Shaping a nanobody interface against a bacterial sulfotransferase

The site considered here, on a bacterial sulfotransferase family protein, mixes nonpolar and charged side chains on its helices with exposed backbone in its loops. A binder has to cover the nonpolar surface while finding partners for the polar groups it cuts off from water.

The target sequence is: MSKVFGIGWAKTGTSTLGKCFEILGFDHQSQNLGLAKDLAKPDLSRIMALAQEKETFEDWPWIILYKELDQAFPGSRFILTQREPDQWIRSYKNMLANQGGESEELNEIRRILYGLPFPQVSREAMIQRYRRHNDEVTDYFRDRSDSLLVVNWGKGDGWKELCEFLDKPIPAQPFPHTNKGKYYRKTISSRVQNKLRAWLK

The starting binder, a nanobody of 116 residues, is: QLQLVESGGGLVQAGGSLRLSCTASGSTFRMGWFRQGPGKEREFVAYISNYNDYTYYADSVKGRFTISRDNAKNTLYLQMNSLKSEDTAVYYCAANFLFGLSNAVWGKGTRVTVSS

Every structure and binding outcome here comes from computation, with no experiment behind it. Residues are numbered sequentially along each chain, not by an antibody scheme. All mutations are in the binder, and each mutant is compared with its parent, the best design so far, which is replaced only when a mutant improves on it.

We begin with R30V and F99M. Binder Arg30 hydrogen-bonds to the backbone of target Lys41 and lies against Leu44 and Glu68, while binder Phe99 rests on target Met48, Gln52 and Ala72. The binder bearing both mutations is predicted to engage the target less tightly than the parent does. No reliable pose emerges, and the loss cannot be assigned to either mutation.

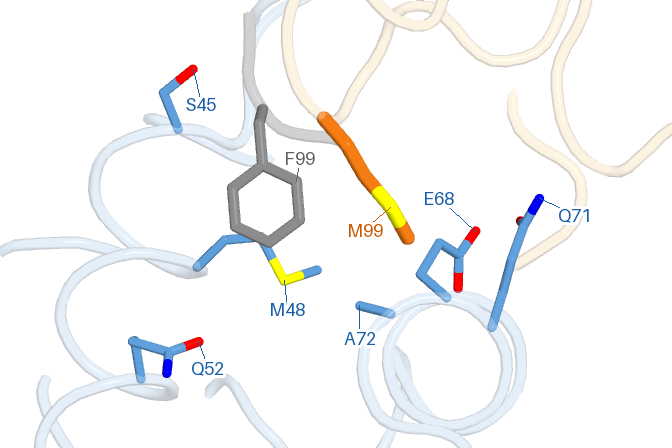
F99M is shown near target Met48, Gln52 and Ala72, with the old side chain gray, the new one orange and target residues blue. Each close-up shows one of several predicted models, with close polar atoms joined by dashes; the text goes by what most predictions agree on, which may be fewer bonds.

R30L replaces the same arginine, and its companion L101K changes a leucine with no stable target contact. The modeling suggests that the pair greatly loosens binding. The mutant's placement is uncertain, but leucine cannot supply arginine's side-chain hydrogen bond or its charge near target Glu68. The new lysine may also contribute.

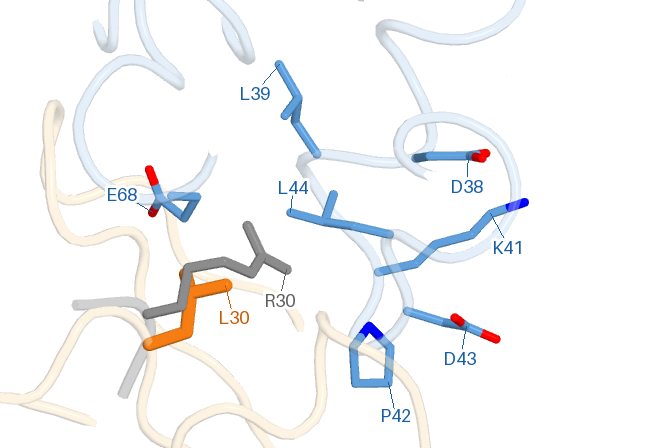
R30L is shown with target Lys41, Pro42, Leu44 and Glu68.

N50F puts an aromatic ring in place of an asparagine that only grazes target Glu68. This variant's predicted grip is about the same as before. Phe50 finds no lasting partner, so the mutation seems to exchange one nearly idle side chain for another.

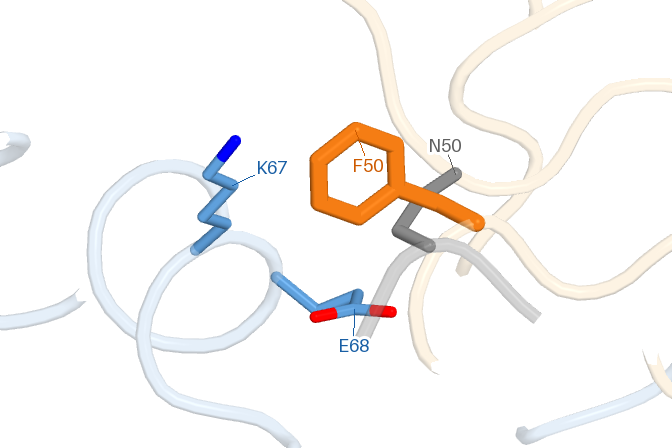
N50F is shown with target Lys67 and Glu68.

F29G removes a ring that lies against target Glu68 and Gln71. With it, the binder is expected to grip the target worse. There is no dependable pose to inspect, although lost packing and the greater backbone freedom of glycine are both plausible costs.

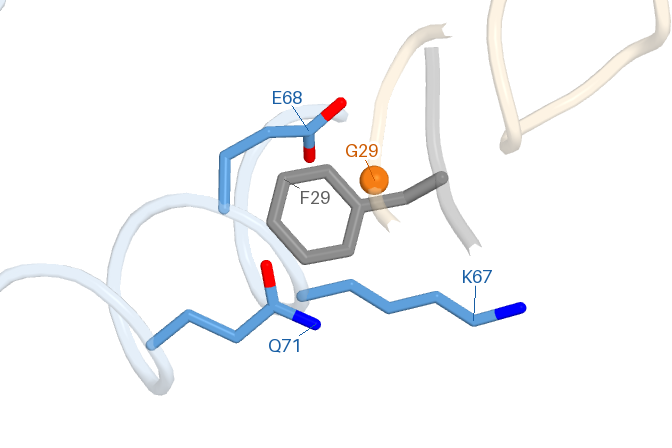
F29G is shown with target Lys67, Glu68 and Gln71.

R30Y and N52D alter the arginine that reaches target Lys41, Leu44 and Glu68, and an asparagine that hydrogen-bonds to the backbone of target Ile112. This binder is predicted to engage the target far less tightly than the parent does. Its pose is unresolved. Tyrosine lacks the positive charge and aspartate cannot donate a hydrogen bond to a carbonyl, so either change could be responsible.

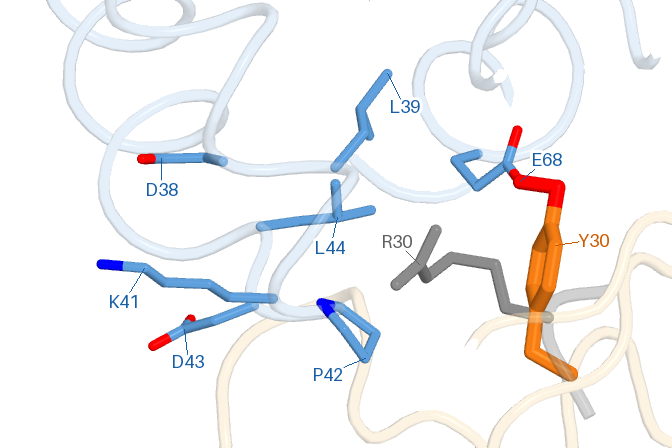
R30Y is shown with target Lys41, Asp43, Leu44 and Glu68.

Y56P replaces a tyrosine that brushes target Ala40 and Lys41. The modeled complex suggests that binding hardly changes. Pro56 still skims Ala40. Binder Leu98 gains a backbone hydrogen bond with target Ser45, while binder Tyr47 leaves target Ala40 and binder Tyr51 loses its hydrogen bond to target Glu68. These shifts may roughly cancel.

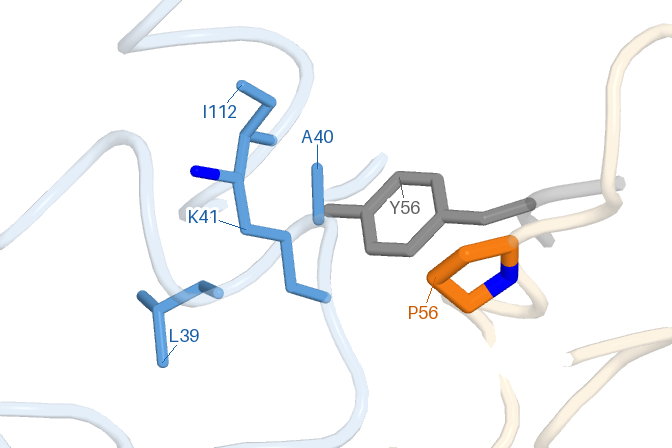
Y56P is shown with target Leu39, Ala40, Lys41 and Ile112.

F29M and N52Y change the ring on target Glu68 and Gln71 and the asparagine bonded to target Ile112. The variant's computed grip is essentially no tighter or looser than before. Met29 keeps both contacts and adds target Lys67, and Tyr52 trades the hydrogen bond for packing against target Tyr114 and Arg129. Binder Tyr51 switches a hydrogen bond from target Glu68 to His133. The new contacts apparently make up for the old.

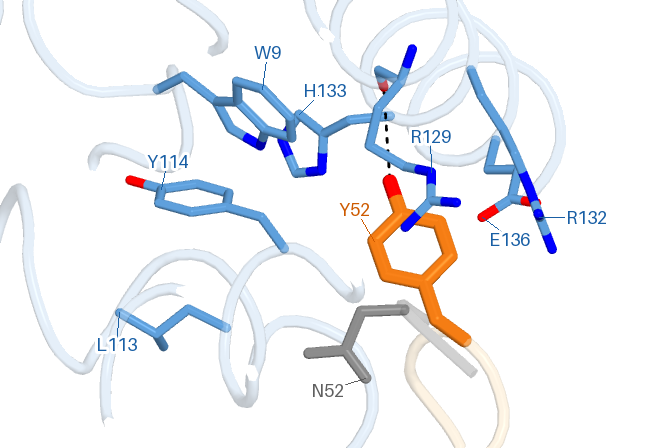
N52Y is shown with target Tyr114, Arg129, Arg132 and His133.

G100P replaces a glycine whose backbone hydrogen-bonds to target Asp43 and Ser45. With it, the binder is predicted to grip the target better, and this mutant becomes the parent. Pro100 touches those residues only lightly. Binder Tyr51 gains packing on target Leu65, and the backbone of binder Asn96 bonds to target Gln71, while binder Arg30 loses its bond to target Lys41 and binder Tyr47 leaves target Ala40. Proline restricts the backbone, so it may hold the loop in a shape that is worth more than the lost bonds.

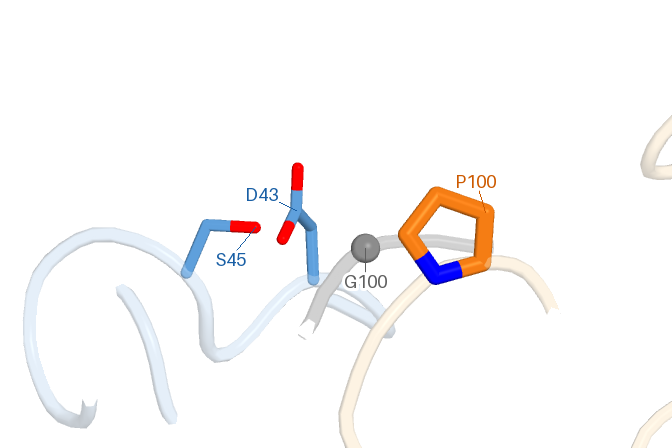
G100P is shown with target Asp43 and Ser45.

N50S and F99S introduce two serines. In this parent, binder Asn50 has no persistent contact, and Phe99 only grazes target Leu44 and Ser45. The binder bearing both is predicted to engage the target far more tightly, and it becomes the parent. Ser50 hydrogen-bonds to target Glu68, and Ser99 sits lightly by target Pro42, Asp43 and Ser45. Binder Tyr51 exchanges its bond to Glu68 for one to the backbone of target Leu39 and gains packing on Leu39 and Ile112, while binder Phe97 eases off target Pro42. Ser50 may free Tyr51 to settle among nonpolar residues, but neither serine can be credited alone.

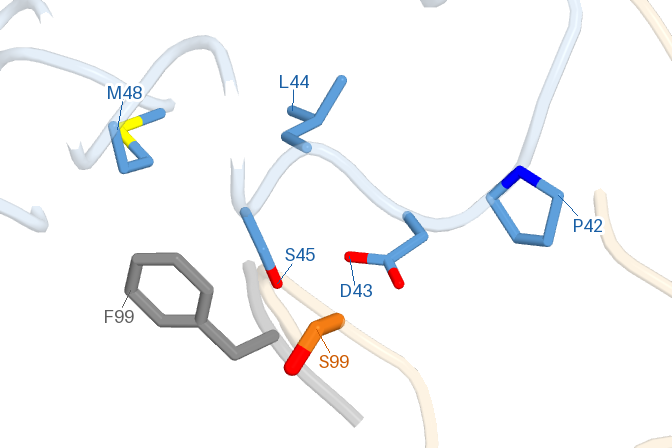
F99S is shown with target Pro42, Asp43, Leu44 and Ser45.

Y47E replaces a ring that now lies against target Lys41 and Pro42. The modeled complex suggests that it loosens binding sharply. Glu47 retains only Pro42, and binder Arg30 loses its packing on target Glu68. A nearby lysine does not guarantee a salt bridge, and this loop probably suits a broad ring better than a carboxylate that is costly to strip of water.

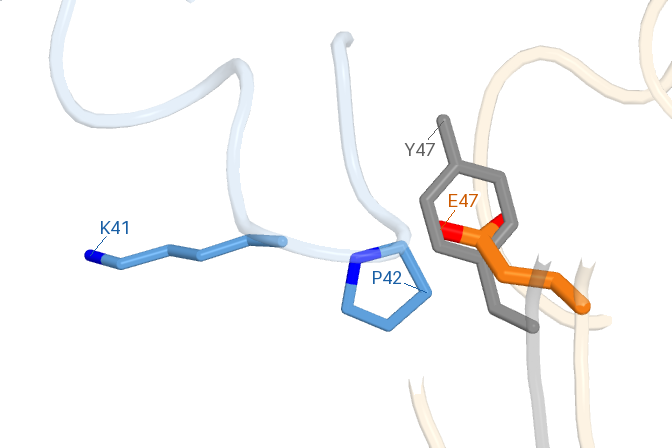
Y47E is shown with target Lys41 and Pro42.

N96S shortens a residue whose backbone hydrogen-bonds to target Gln71. The variant's predicted grip is looser than before. Ser96 keeps that same bond, so the contacts do not explain the loss.

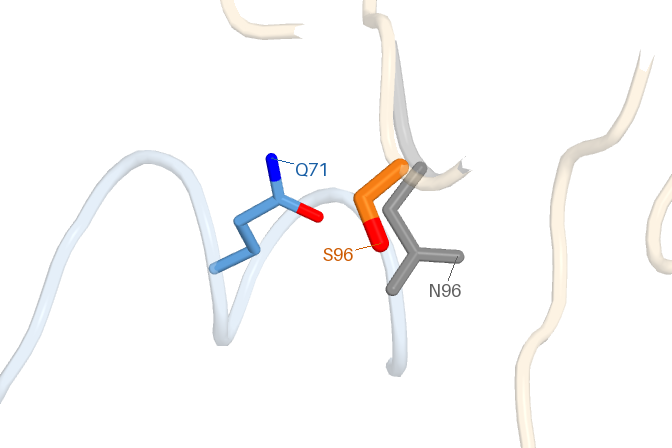
N96S is shown with target Gln71.

F97L changes a ring that just reaches target Pro42, and P100R changes the proline now seated on target Pro42 and Asp43. With both, the binder is expected to grip the target much worse. Leu97 still grazes Pro42, but Arg100 finds no steady partner. Binder Arg30 regains its bond to target Lys41 and binder Ser99 meets target Ser45, yet binder Tyr51 loses its packing on target Leu39, Leu65 and Ile112. The pair seems to shift the binder away from that nonpolar patch.

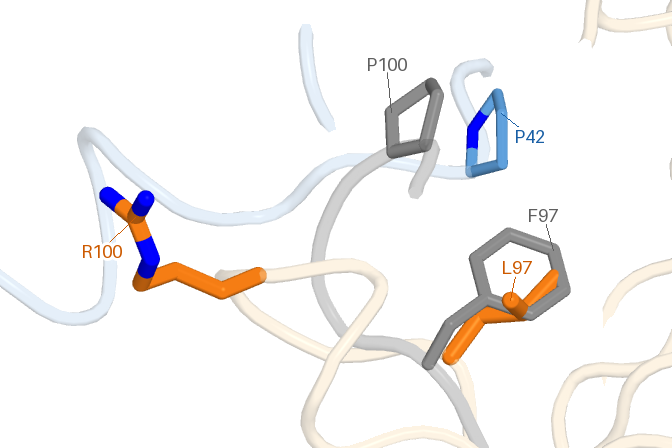
P100R and F97L are shown with target Pro42, with the old binder laid onto the new pose.

S50I removes the hydroxyl that bonds to target Glu68. This binder is predicted to engage the target far less tightly than the parent does. Ile50 makes no stable contact, and binder Tyr51 returns to Glu68, giving up its bond to target Leu39 and its packing on Ile112. Binder Asn52 loses a bond to the backbone of target Leu113. New packing by binder Asn52 and Phe97 does not compensate. Since asparagine and phenylalanine also fail to bond to Glu68 from position 50, a small hydroxyl appears to be what fits.

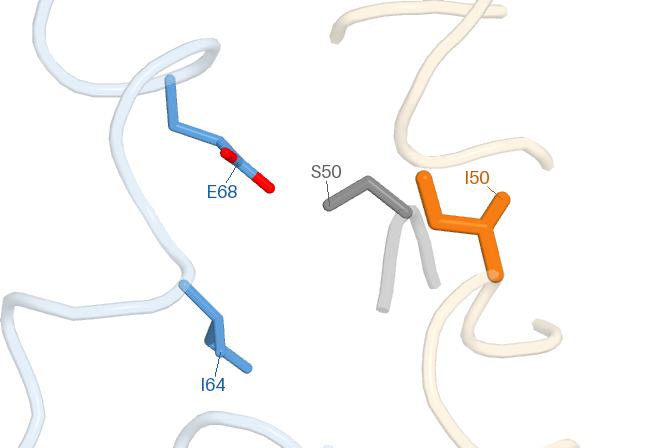
S50I is shown with target Ile64 and Glu68.

Y51P replaces the tyrosine that bonds to the backbone of target Leu39 and nestles among Leu39, Ile64, Leu65 and Ile112. The modeled complex suggests little change in binding. Pro51 keeps only Ile64. Binder Ser50 loses its bond to target Glu68, and binder Phe29 and Leu98 leave target Gln71 and Met48, respectively, while binder Phe97 gains packing on target Pro42. The contacts do not account for this tolerance, though backbone rigidity might offset the losses.

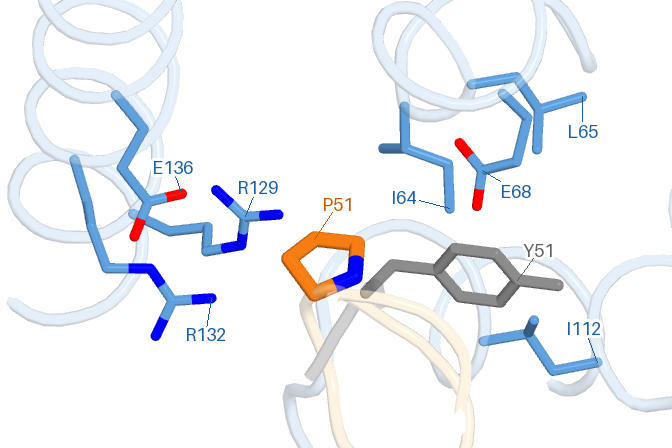
Y51P is shown with target Ile64, Leu65, Glu68 and Ile112.

Y51L puts leucine in place of that same tyrosine in the nonpolar patch. The variant's computed grip is much looser than the parent's. Leu51 also keeps only target Ile64. Binder Phe97 again gains target Pro42, and binder Asn52 loses its bond to target Leu113. Perhaps leucine gives up the ring's reach and hydroxyl without offering proline's constraint in return.

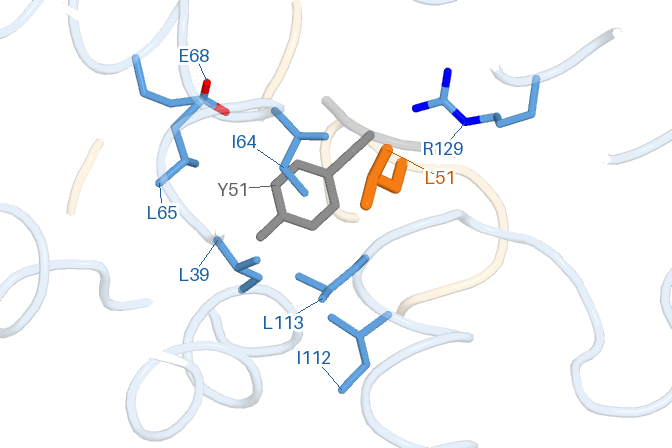
Y51L is shown with target Leu39, Ile64, Leu65 and Ile112.

L101N and A104G alter two residues that make no sustained contact with the target. With them, the binder is predicted to grip the target better, and both are carried forward. Neither new residue makes a steady contact either, so the interface offers no direct explanation. An effect on loop shape, from one or both, is possible.

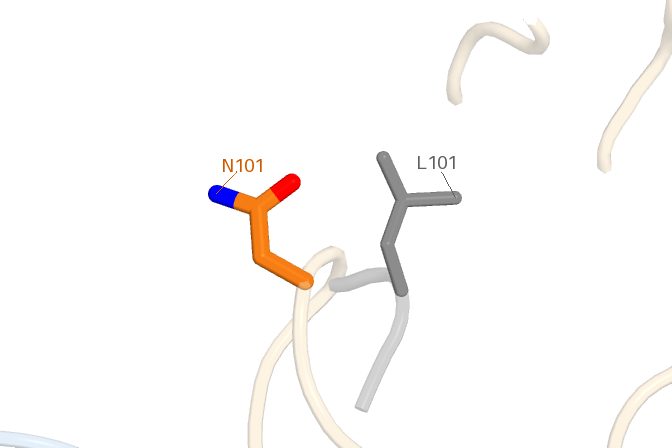
L101N is shown, with no target residue close enough to be drawn.

N52E and L98W change two well-connected residues. Binder Asn52 hydrogen-bonds to target Arg129 and Arg132 and to the backbone of Ile112 and Leu113, and touches Gly115. Binder Leu98 shares a backbone hydrogen bond with target Leu44 and lies against Met48, Glu68 and Ala72. The binder bearing both mutations is predicted to engage the target less tightly than the parent does. Glu52 forms salt bridges with both arginines but loses the bonds to the backbone. Trp98 keeps its backbone bond and rests on Leu44 and Met48, leaving Glu68 and Ala72, while binder Ser99 and Pro100 lose packing on target Asp43 and Pro42, respectively. The salt bridges may not repay the lost hydrogen bonds, or the larger ring may displace its loop.

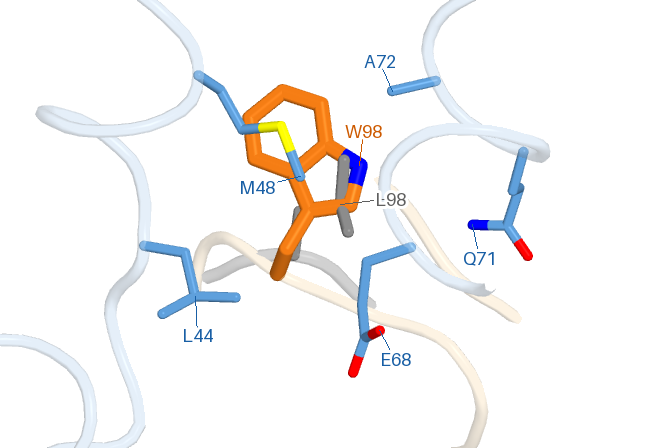
L98W is shown with target Leu44, Met48, Glu68 and Ala72.

The best design overall carries N50S, F99S, G100P, L101N and A104G. It is predicted to bind far better than the start, and its interface is modeled with confidence.

Its sequence is: QLQLVESGGGLVQAGGSLRLSCTASGSTFRMGWFRQGPGKEREFVAYISSYNDYTYYADSVKGRFTISRDNAKNTLYLQMNSLKSEDTAVYYCAANFLSPNSNGVWGKGTRVTVSS

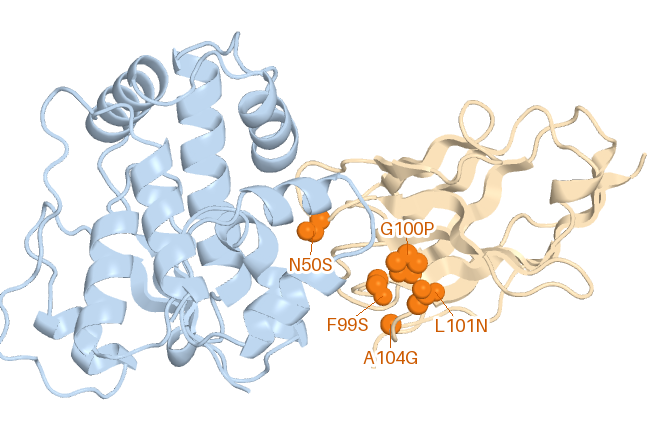
The whole final complex is shown with the target pale blue, the binder pale orange and the side chains that differ from the start as orange spheres.

The predictions favor a binder that meets the target's polar groups with compact, neutral hydrogen-bonding side chains: Ser50 for target Glu68, and Asn52 for the target backbone at Ile112 and Leu113 and the neighboring arginines. Larger side chains supply the packing. Binder Tyr51 fills the patch at target Leu39, Ile64, Leu65 and Ile112, although proline is tolerated there. Binder Tyr47 covers target Lys41 and Pro42, binder Phe29 lies along target Lys67, Glu68 and Gln71, and binder Leu98 fits against target Met48 and Ala72.

Beside the target loop around Pro42, the predictions favor Pro100 on the binder, along with Arg30 and a small residue at 99, though the evidence for those two comes only from paired mutations. They also favor keeping binder Asn96 and the pair Asn101 and Gly104, for reasons the contacts leave open. The binder substitutions they most clearly disfavor are glycine at 29, glutamate at 47, isoleucine at 50 and leucine at 51, and they give no support to adding a charge merely because the target has an opposite one nearby.